Engineer: A binder for this site on the YjcQ protein from Macrococcus has to cover greasy and aromatic side chains while satisfying the charged and polar groups among them.

The target sequence is MNLNEDVLYNYLDSISKEGTFNAEKVDVQSEGITAELDYLFDNDLVDGDKAAYQQNGEYVVSSMSDLKLTQQGQSMLEKLENRW

The starting design, a 93-residue minibinder, is SKEEELYREDKFYLISLLPIFIRKAKEAKTIKDVEKLIDKFDGHVNETIENKKIFKIAKKYVKELRKEADESKSIEAVIELAEKHLKELKALN

Structure prediction before any mutation:
Amino acid sequence: MNLNEDVLYNYLDSISKEGTFNAEKVDVQSEGITAELDYLFDNDLVDGDKAAYQQNGEYVVSSMSDLKLTQQGQSMLEKLENRW
Amino acid sequence: SKEEELYREDKFYLISLLPIFIRKAKEAKTIKDVEKLIDKFDGHVNETIENKKIFKIAKKYVKELRKEADESKSIEAVIELAEKHLKELKALN
Repeated sequence: MNLNEDVLYNYLDSISKEGTFNAEKVDVQSEGITAELDYLFDNDLVDGDKAAYQQNGEYVVSSMSDLKLTQQGQSMLEKLENRW
Repeated sequence: SKEEELYREDKFYLISLLPIFIRKAKEAKTIKDVEKLIDKFDGHVNETIENKKIFKIAKKYVKELRKEADESKSIEAVIELAEKHLKELKALN
């Protein structure tokens, strides 16, 4: 999986600072769910199962407004923050 | 095409990078801190962006942010400019 750490950091930081995932501010492209979104759920960086936010195998970005970081998500955010 | 893919990927990357800068600038206490943030933004641009058109745009944004910081000495003015850059970038085809 080829992750872009700045894209991942953008998602984590947006959730932490704004209390939710704001699709308008992170501009998730509708045509492709980025590897970074999959990484958030597959590695338990956010609460919930990605299937709860997908329809027909595609992310429904408007439904992602209630995401919260897990303890692991907070740890990853701090790691990436120290690198920025 | 491969060029079109790189353009789209680097455009998306830059769209992701500007919100990081804006959030960090909103937490800054001094204009000097914002100047350091602009330098970090420039570093990420230099390390990651490969598409020539997007690279030129990103470097133009860096120059304009530095100029605003130097001339206005206002954190809020720099943030406002970065928000304008993001809006312009999102509208780019």

Analyst: Every structure and outcome here is a prediction, and no binding has been measured. All mutations are in the binder, and I mark their partners as target residues.

Engineer: The first trial combines Ser16 to Thr and His44 to Asn. How does it rank against the start?

Analyst: Below it in predicted binding, with no reliable pose. Ser16, in helix 1, lies against target Val7 and Asn10, while His44, in helix 2, hydrogen-bonds to target Asp6 and Trp84. Threonine may crowd its neighbors, or asparagine may fall short of its partners.

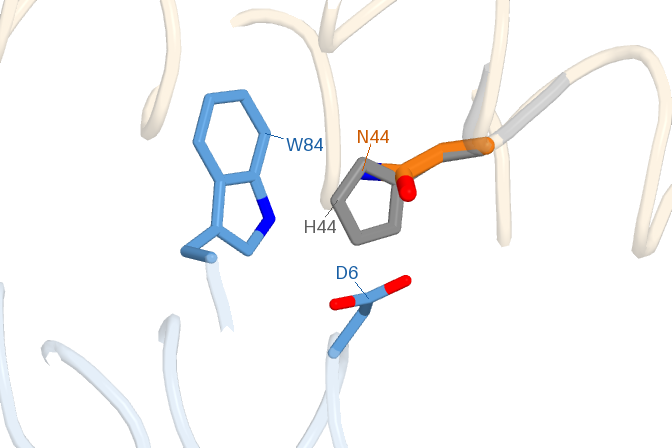
His44 to Asn is overlaid on the earlier pose near target Asp6 and Trp84, with the old side chain gray, the new one orange and target residues blue. Here and below, any dashes link polar atoms that lie close in one sampled model; some don't hold up in repeat predictions, and the text doesn't count them.

Engineer: With Ile15 to Met, Arg23 to Glu and Lys40 to Leu, which way does binding move?

Analyst: Downward, the prediction says, and the placement becomes uncertain. Arg23, in helix 1, hydrogen-bonds to target Asn10 and forms a salt bridge with target Asp13, which glutamate would probably repel. Leucine also cannot replace Lys40's hydrogen bond to the target Trp84 backbone.

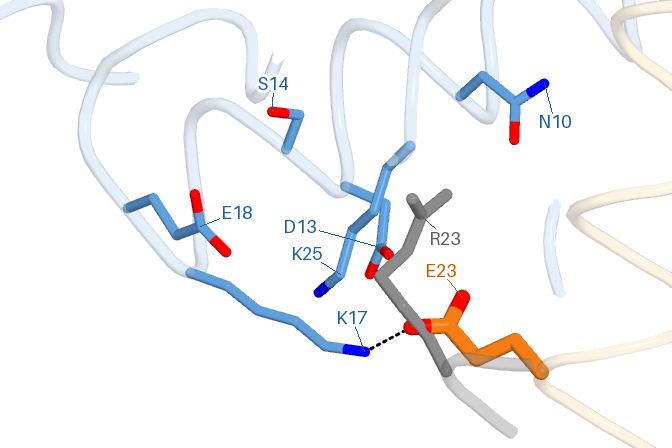
Arg23 to Glu is shown near target Asn10, Asp13 and Lys17.

Engineer: How does a variant with Leu17 to Phe, Ile20 to His and Glu27 to Ser bind?

Analyst: Far more weakly, as modelled, with no settled pose. Along helix 1, Leu17 and Ile20 both rest against target Asp6 and Trp84, and Glu27 pairs with target Lys17. Rings may fit poorly where aliphatic chains sit, and serine gives up the charge.

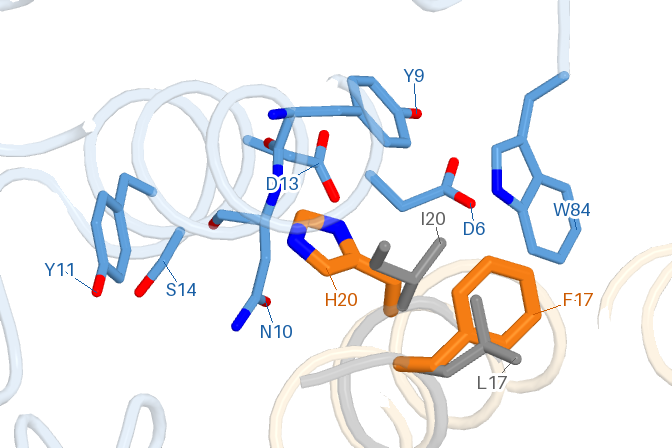
Ile20 to His and Leu17 to Phe are overlaid on the earlier pose near target Asp6, Tyr9 and Trp84.

Engineer: Do Tyr13 to Gln, Ile20 to Phe and Lys24 to Met keep, gain or lose binding?

Analyst: They are expected to lose a great deal, and the new contacts are uncertain. Phenylalanine may overfill Ile20's space among target Tyr9, Asn10 and Trp84. Methionine cannot reproduce Lys24's hydrogen bond to target Tyr9 or its salt bridge with target Glu81.

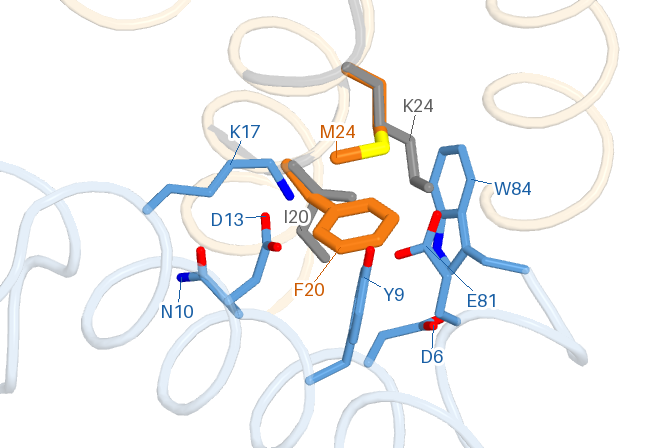
Ile20 to Phe and Lys24 to Met are overlaid on the earlier pose near target Tyr9, Glu81 and Trp84.

Engineer: Where does Tyr13 to Phe with Leu17 to Phe rank?

Analyst: Far below the start in predicted binding, without a dependable pose. Tyr13 loses the hydroxyl that presumably makes its hydrogen bond to target Asp6, while position 17 grows bulkier beside that same aspartate. Either could be responsible.

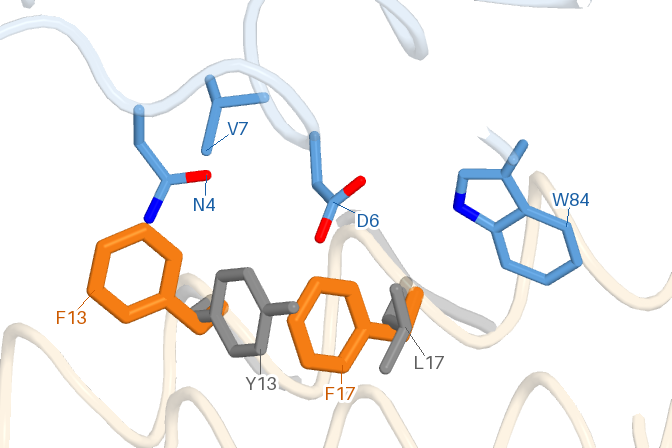
Tyr13 to Phe and Leu17 to Phe are overlaid on the earlier pose near target Asn4, Asp6 and Trp84.

Engineer: Suppose the design acquires Lys2 to Ala, Glu9 to Gln and Lys90 to Met. Where does binding go?

Analyst: Sharply upward in the prediction, so all three carry forward in the best design so far. In helix 4, Lys90's hydrogen bond to the target Glu24 backbone gives way to Met90 lying against target Lys25, whose hydrocarbon stem may suit methionine. Binder Phe12 also gains contact with target Val28. Positions 2 and 9 make no lasting contact, though their contribution cannot be excluded.

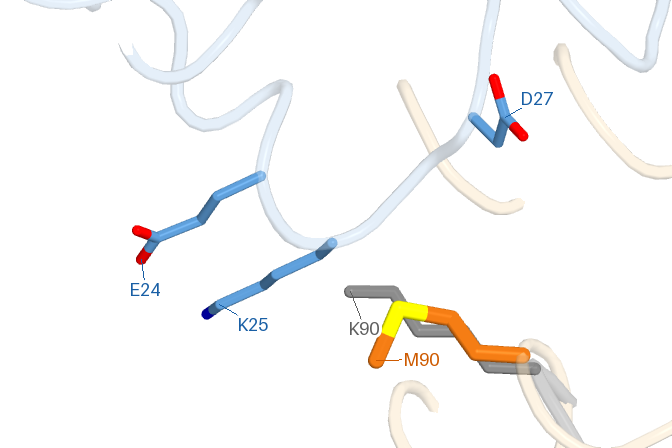
Lys90 to Met is shown near target Glu24, Lys25 and Asp27.

Engineer: How does that design bind with Phe12 to Ile and Phe41 to Val?

Analyst: About as tightly, by prediction, and neither is kept. Phe12, in helix 1, nestles among target Val7, Val26, Val28 and Ile33, whereas isoleucine meets target Gly32. In helix 2, Val41 presses on target Trp84, which Phe41 only grazes, so a gain there may offset a loss.

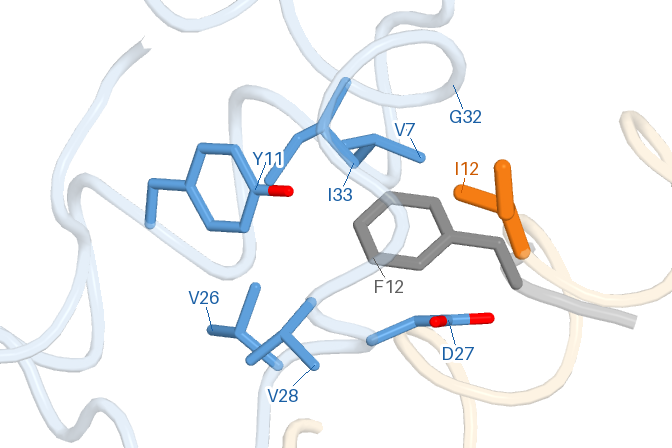
Phe12 to Ile is shown near target Val7, Val26, Gly32 and Ile33.

Engineer: Is binding kept, gained or lost with Phe12 to Leu, Arg23 to Ala and Phe41 to Leu?

Analyst: A large loss is expected, and no clear pose emerges. Alanine cannot make Arg23's bonds to target Asn10 and Asp13, and leucine may fill Phe12's hydrophobic patch less fully.

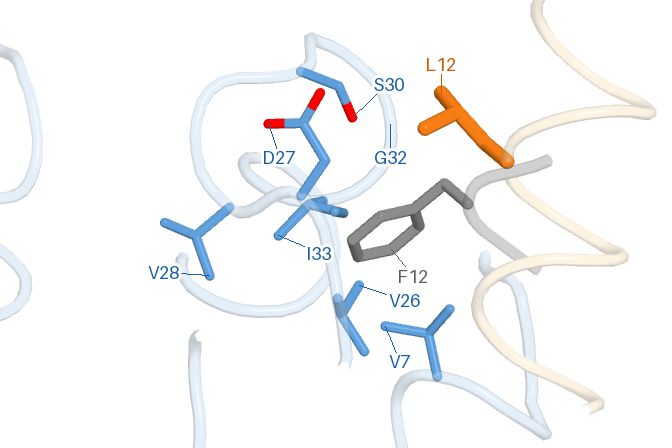
Phe12 to Leu is shown near target Val7, Val26, Val28 and Ile33.

Engineer: How do Arg8 to Asn and Ile15 to Leu rank against the best design so far?

Analyst: Below it, as computed. Arg8, in helix 1, hydrogen-bonds to the target Glu31 backbone, while asparagine finds no steady partner, probably for lack of reach. Binder Phe12 also loses target Val28. Position 15 only skims the target either way.

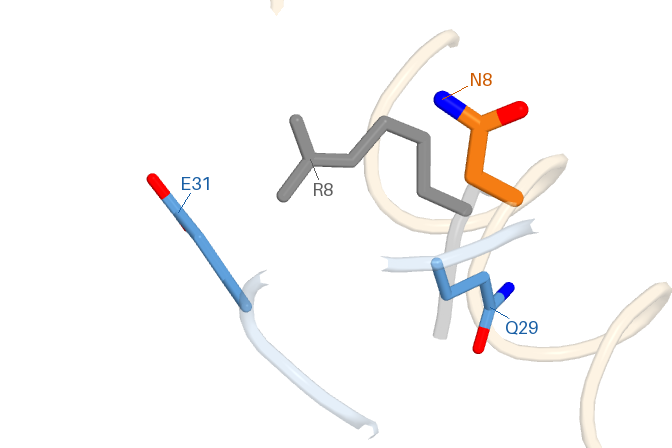
Arg8 to Asn is shown near target Gln29 and Glu31.

Engineer: In which direction do Tyr13 to Met and Pro19 to Gln take binding?

Analyst: Upward, according to the prediction, and both join the best design so far. Gln19 hydrogen-bonds to target Asn10, which proline hardly reaches, and removing proline may also steady helix 1. Met13 gives up tyrosine's hydrogen bond to target Asp6, while binder Glu47 gains a salt bridge with target Arg83. Neither mutation can be credited alone.

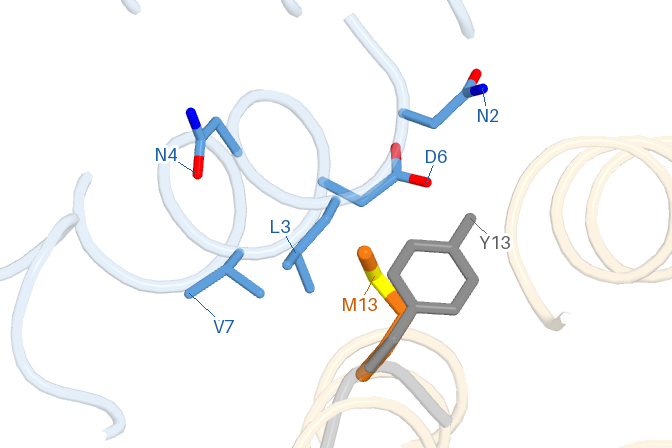
Tyr13 to Met is shown near target Asn4, Asp6 and Val7.

Engineer: Describe how it binds with Arg8 to Ala and Ser16 to Ala.

Analyst: Far more weakly, as modelled. Arg8's salt bridge with target Glu31, present in this design, disappears. Ala16 still touches target Val7 and Asn10, so its own contacts explain little. Farther away, binder Leu37 loses target Trp84 and binder Arg23 loses target Lys17.

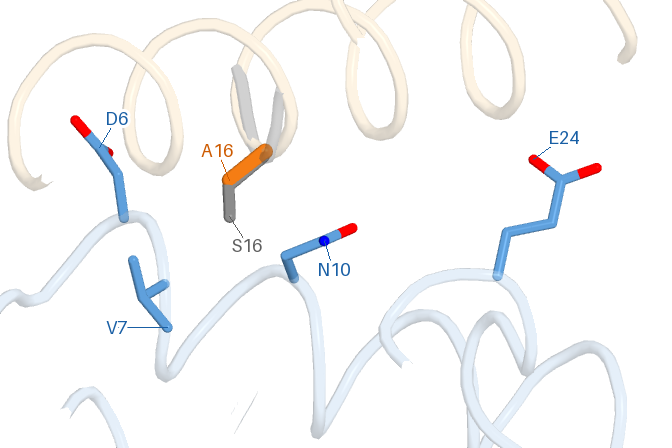
Ser16 to Ala is shown near target Val7 and Asn10.

Engineer: Does Phe12 to Leu with Ser16 to Ala keep, gain or lose binding?

Analyst: It is expected to lose heavily. Phe12 now reaches target Val7, Tyr11, Glu24, Val26, Val28 and Ile33, and leucine retains only Val7 and Ile33 of these. Ala16 keeps serine's neighbors. An underfilled patch is a plausible cause, though the missing hydroxyl may matter too.

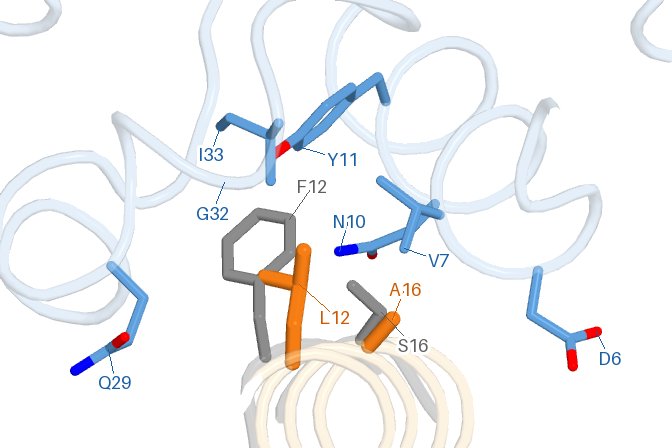
Phe12 to Leu and Ser16 to Ala are shown near target Val7, Asn10, Tyr11 and Ile33.

Engineer: Where do Gln9 to Met, Ser16 to Ala and Met90 to Gln rank?

Analyst: Far below the best design so far in predicted binding, with no trustworthy placement. Gln9 has no regular partner, so suspicion falls more on Ser16, beside target Val7 and Asn10, and on making position 90 polar against target Lys25.

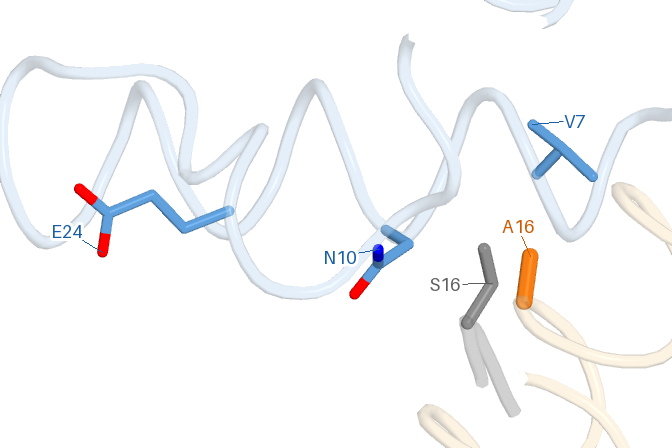
Ser16 to Ala is shown near target Val7, Asn10 and Glu24.

Engineer: If Ser16 to Ala and Met90 to Gln come with Arg66 to Lys, which way does binding move?

Analyst: Steeply downward, as computed. Gln90 only brushes target Lys25, and binder Leu17 and Leu37 lose target Trp84. Position 66, in helix 3, has no steady contact, and Ala16 keeps its neighbors. The recurring losses with Ala16 suggest a role for serine that its contacts do not reveal.

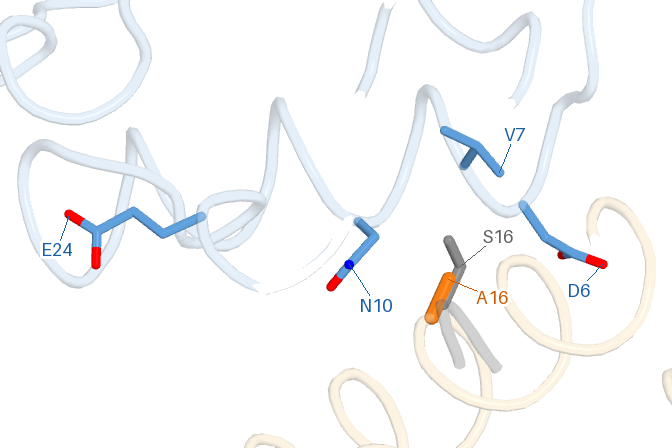
Ser16 to Ala is shown near target Asp6, Val7 and Asn10.

Engineer: How does a variant with Ile20 to Met, Lys24 to Ile and Glu27 to Asp bind?

Analyst: Far more weakly, by prediction, and its pose is unresolved. Ile24 cannot form lysine's salt bridge with target Glu81, and the shorter Asp27 may miss target Lys17. Methionine is hydrophobic but may lack the shape that seats Ile20 against target Tyr9 and Trp84.

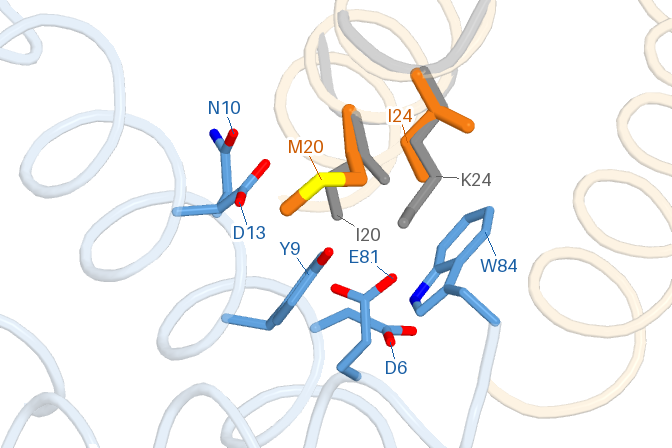
Ile20 to Met and Lys24 to Ile are overlaid on the earlier pose near target Tyr9, Glu81 and Trp84.

Engineer: Is binding kept, gained or lost with Ile15 to Tyr, Leu17 to Phe and Ile20 to Asn?

Analyst: Much is expected to be lost, and the binder sits differently. Tyr15 reaches target Met1, and Phe17 meets target Arg83 and Trp84. Asn20 hydrogen-bonds to target Glu5 and the Trp84 backbone, leaving target Tyr9 and Asn10. The new bonds apparently do not repay the lost fit.

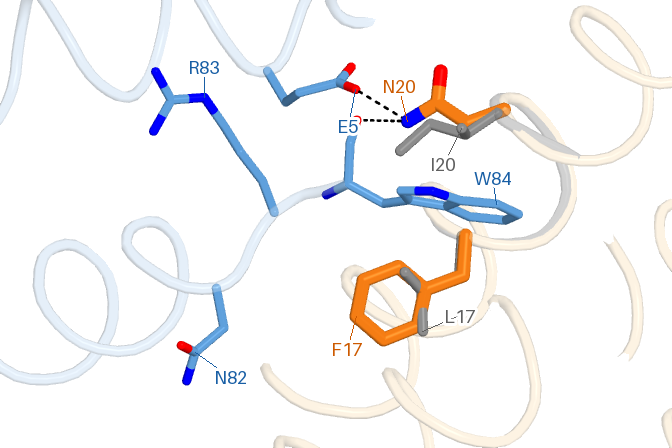
Ile20 to Asn and Leu17 to Phe are shown near target Glu5, Arg83 and Trp84, with the old binder laid onto the new pose.

Engineer: How does Ile20 to Glu with Arg23 to Glu rank?

Analyst: Far below the best design so far, as modelled, with no convincing pose. One carboxylate replaces a hydrophobic contact with target Tyr9 and Trp84, and the other replaces the positive partner of target Asp13. Charge burial and repulsion are both plausible costs.

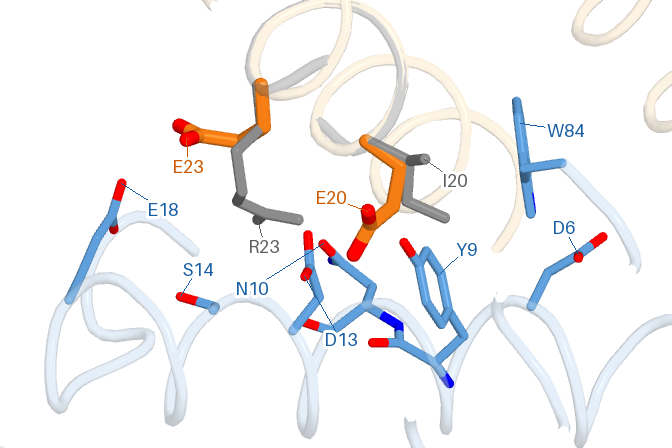
Arg23 to Glu and Ile20 to Glu are overlaid on the earlier pose near target Tyr9, Asp13 and Trp84.

Engineer: Where does binding go with Phe12 to Tyr, Arg23 to Tyr and Lys40 to Ser?

Analyst: Far downward in the prediction, leaving the arrangement in doubt. Tyr12 would bring a hydroxyl into a mostly greasy patch, Tyr23 lacks the charge to pair with target Asp13, and Ser40 is probably too short to lie against target Trp84 as lysine does.

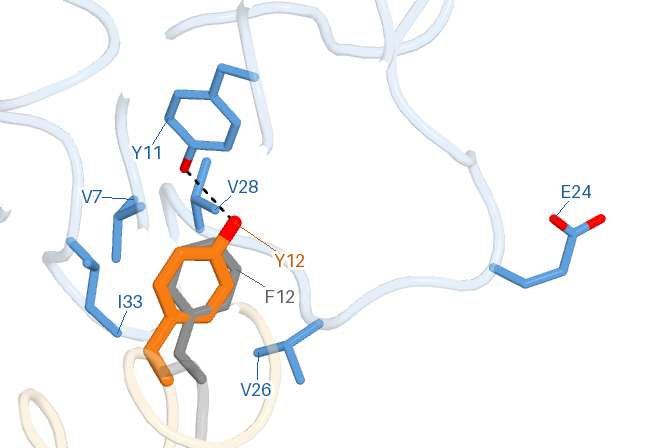
Phe12 to Tyr is shown near target Val7, Tyr11, Val26 and Ile33.

Engineer: Describe binding with Phe12 to Ile and Met13 to Phe.

Analyst: It is predicted to be weaker. Ile12 only grazes target Val7 and Ile33. Phe13 settles against target Asn4 and Val7, and binder Ser16 and Gln19 gain hydrogen bonds, but these seem not to make up for Phe12's broad contact.

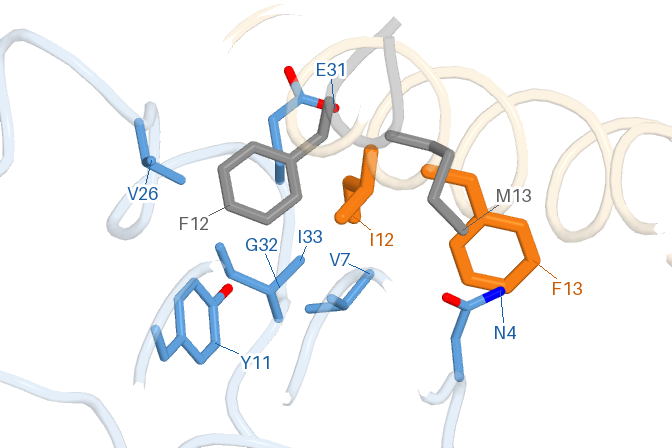
Phe12 to Ile and Met13 to Phe are shown near target Asn4, Val7 and Ile33.

Engineer: Which design is best overall?

Analyst: The one carrying Lys2 to Ala, Glu9 to Gln, Tyr13 to Met, Pro19 to Gln and Lys90 to Met. It is predicted to bind far better than the start, with a confidently modelled interface.

Its sequence is SAEEELYRQDKFMLISLLQIFIRKAKEAKTIKDVEKLIDKFDGHVNETIENKKIFKIAKKYVKELRKEADESKSIEAVIELAEKHLKELMALN

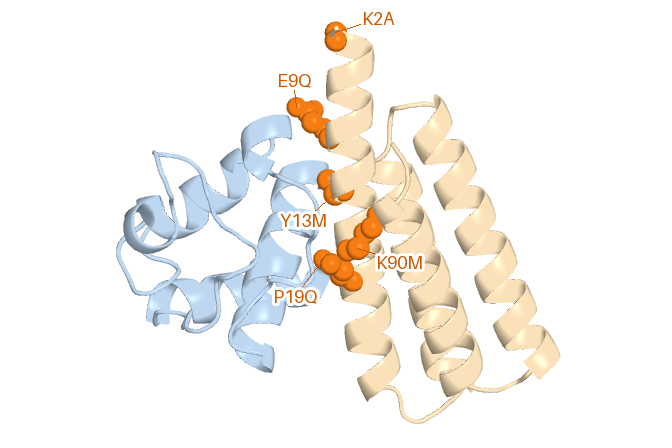
The final complex shows the target in pale blue and the binder in pale orange, with side chains that differ from the start as orange spheres.

Engineer: What does this target want from a binder?

Analyst: The predictions favor an interface carried by helix 1. Phe12 fills the patch around target Val7, Val26, Val28 and Ile33, aliphatic Leu17 and Ile20 meet target Trp84, and small, polar Ser16 and hydrogen-bonding Gln19 flank target Asn10. Complementary charges surround them: binder Arg8, Arg23, Lys24 and Glu27 pair with target Glu31, Asp13, Glu81 and Lys17, respectively. Helix 2 covers target Trp84 with Leu37, Lys40 and His44 and offers Glu47 to target Arg83, while hydrophobic Met90 rests on target Lys25.

The predictions disfavor variants that replace Arg23 or Ile20, put a ring at 17, remove the charge at 8 or 24, or swap Ser16 for alanine or threonine. Replacing Phe12 breaks even only as isoleucine alongside Val41. Because every trial combines mutations, each of these preferences is an inference.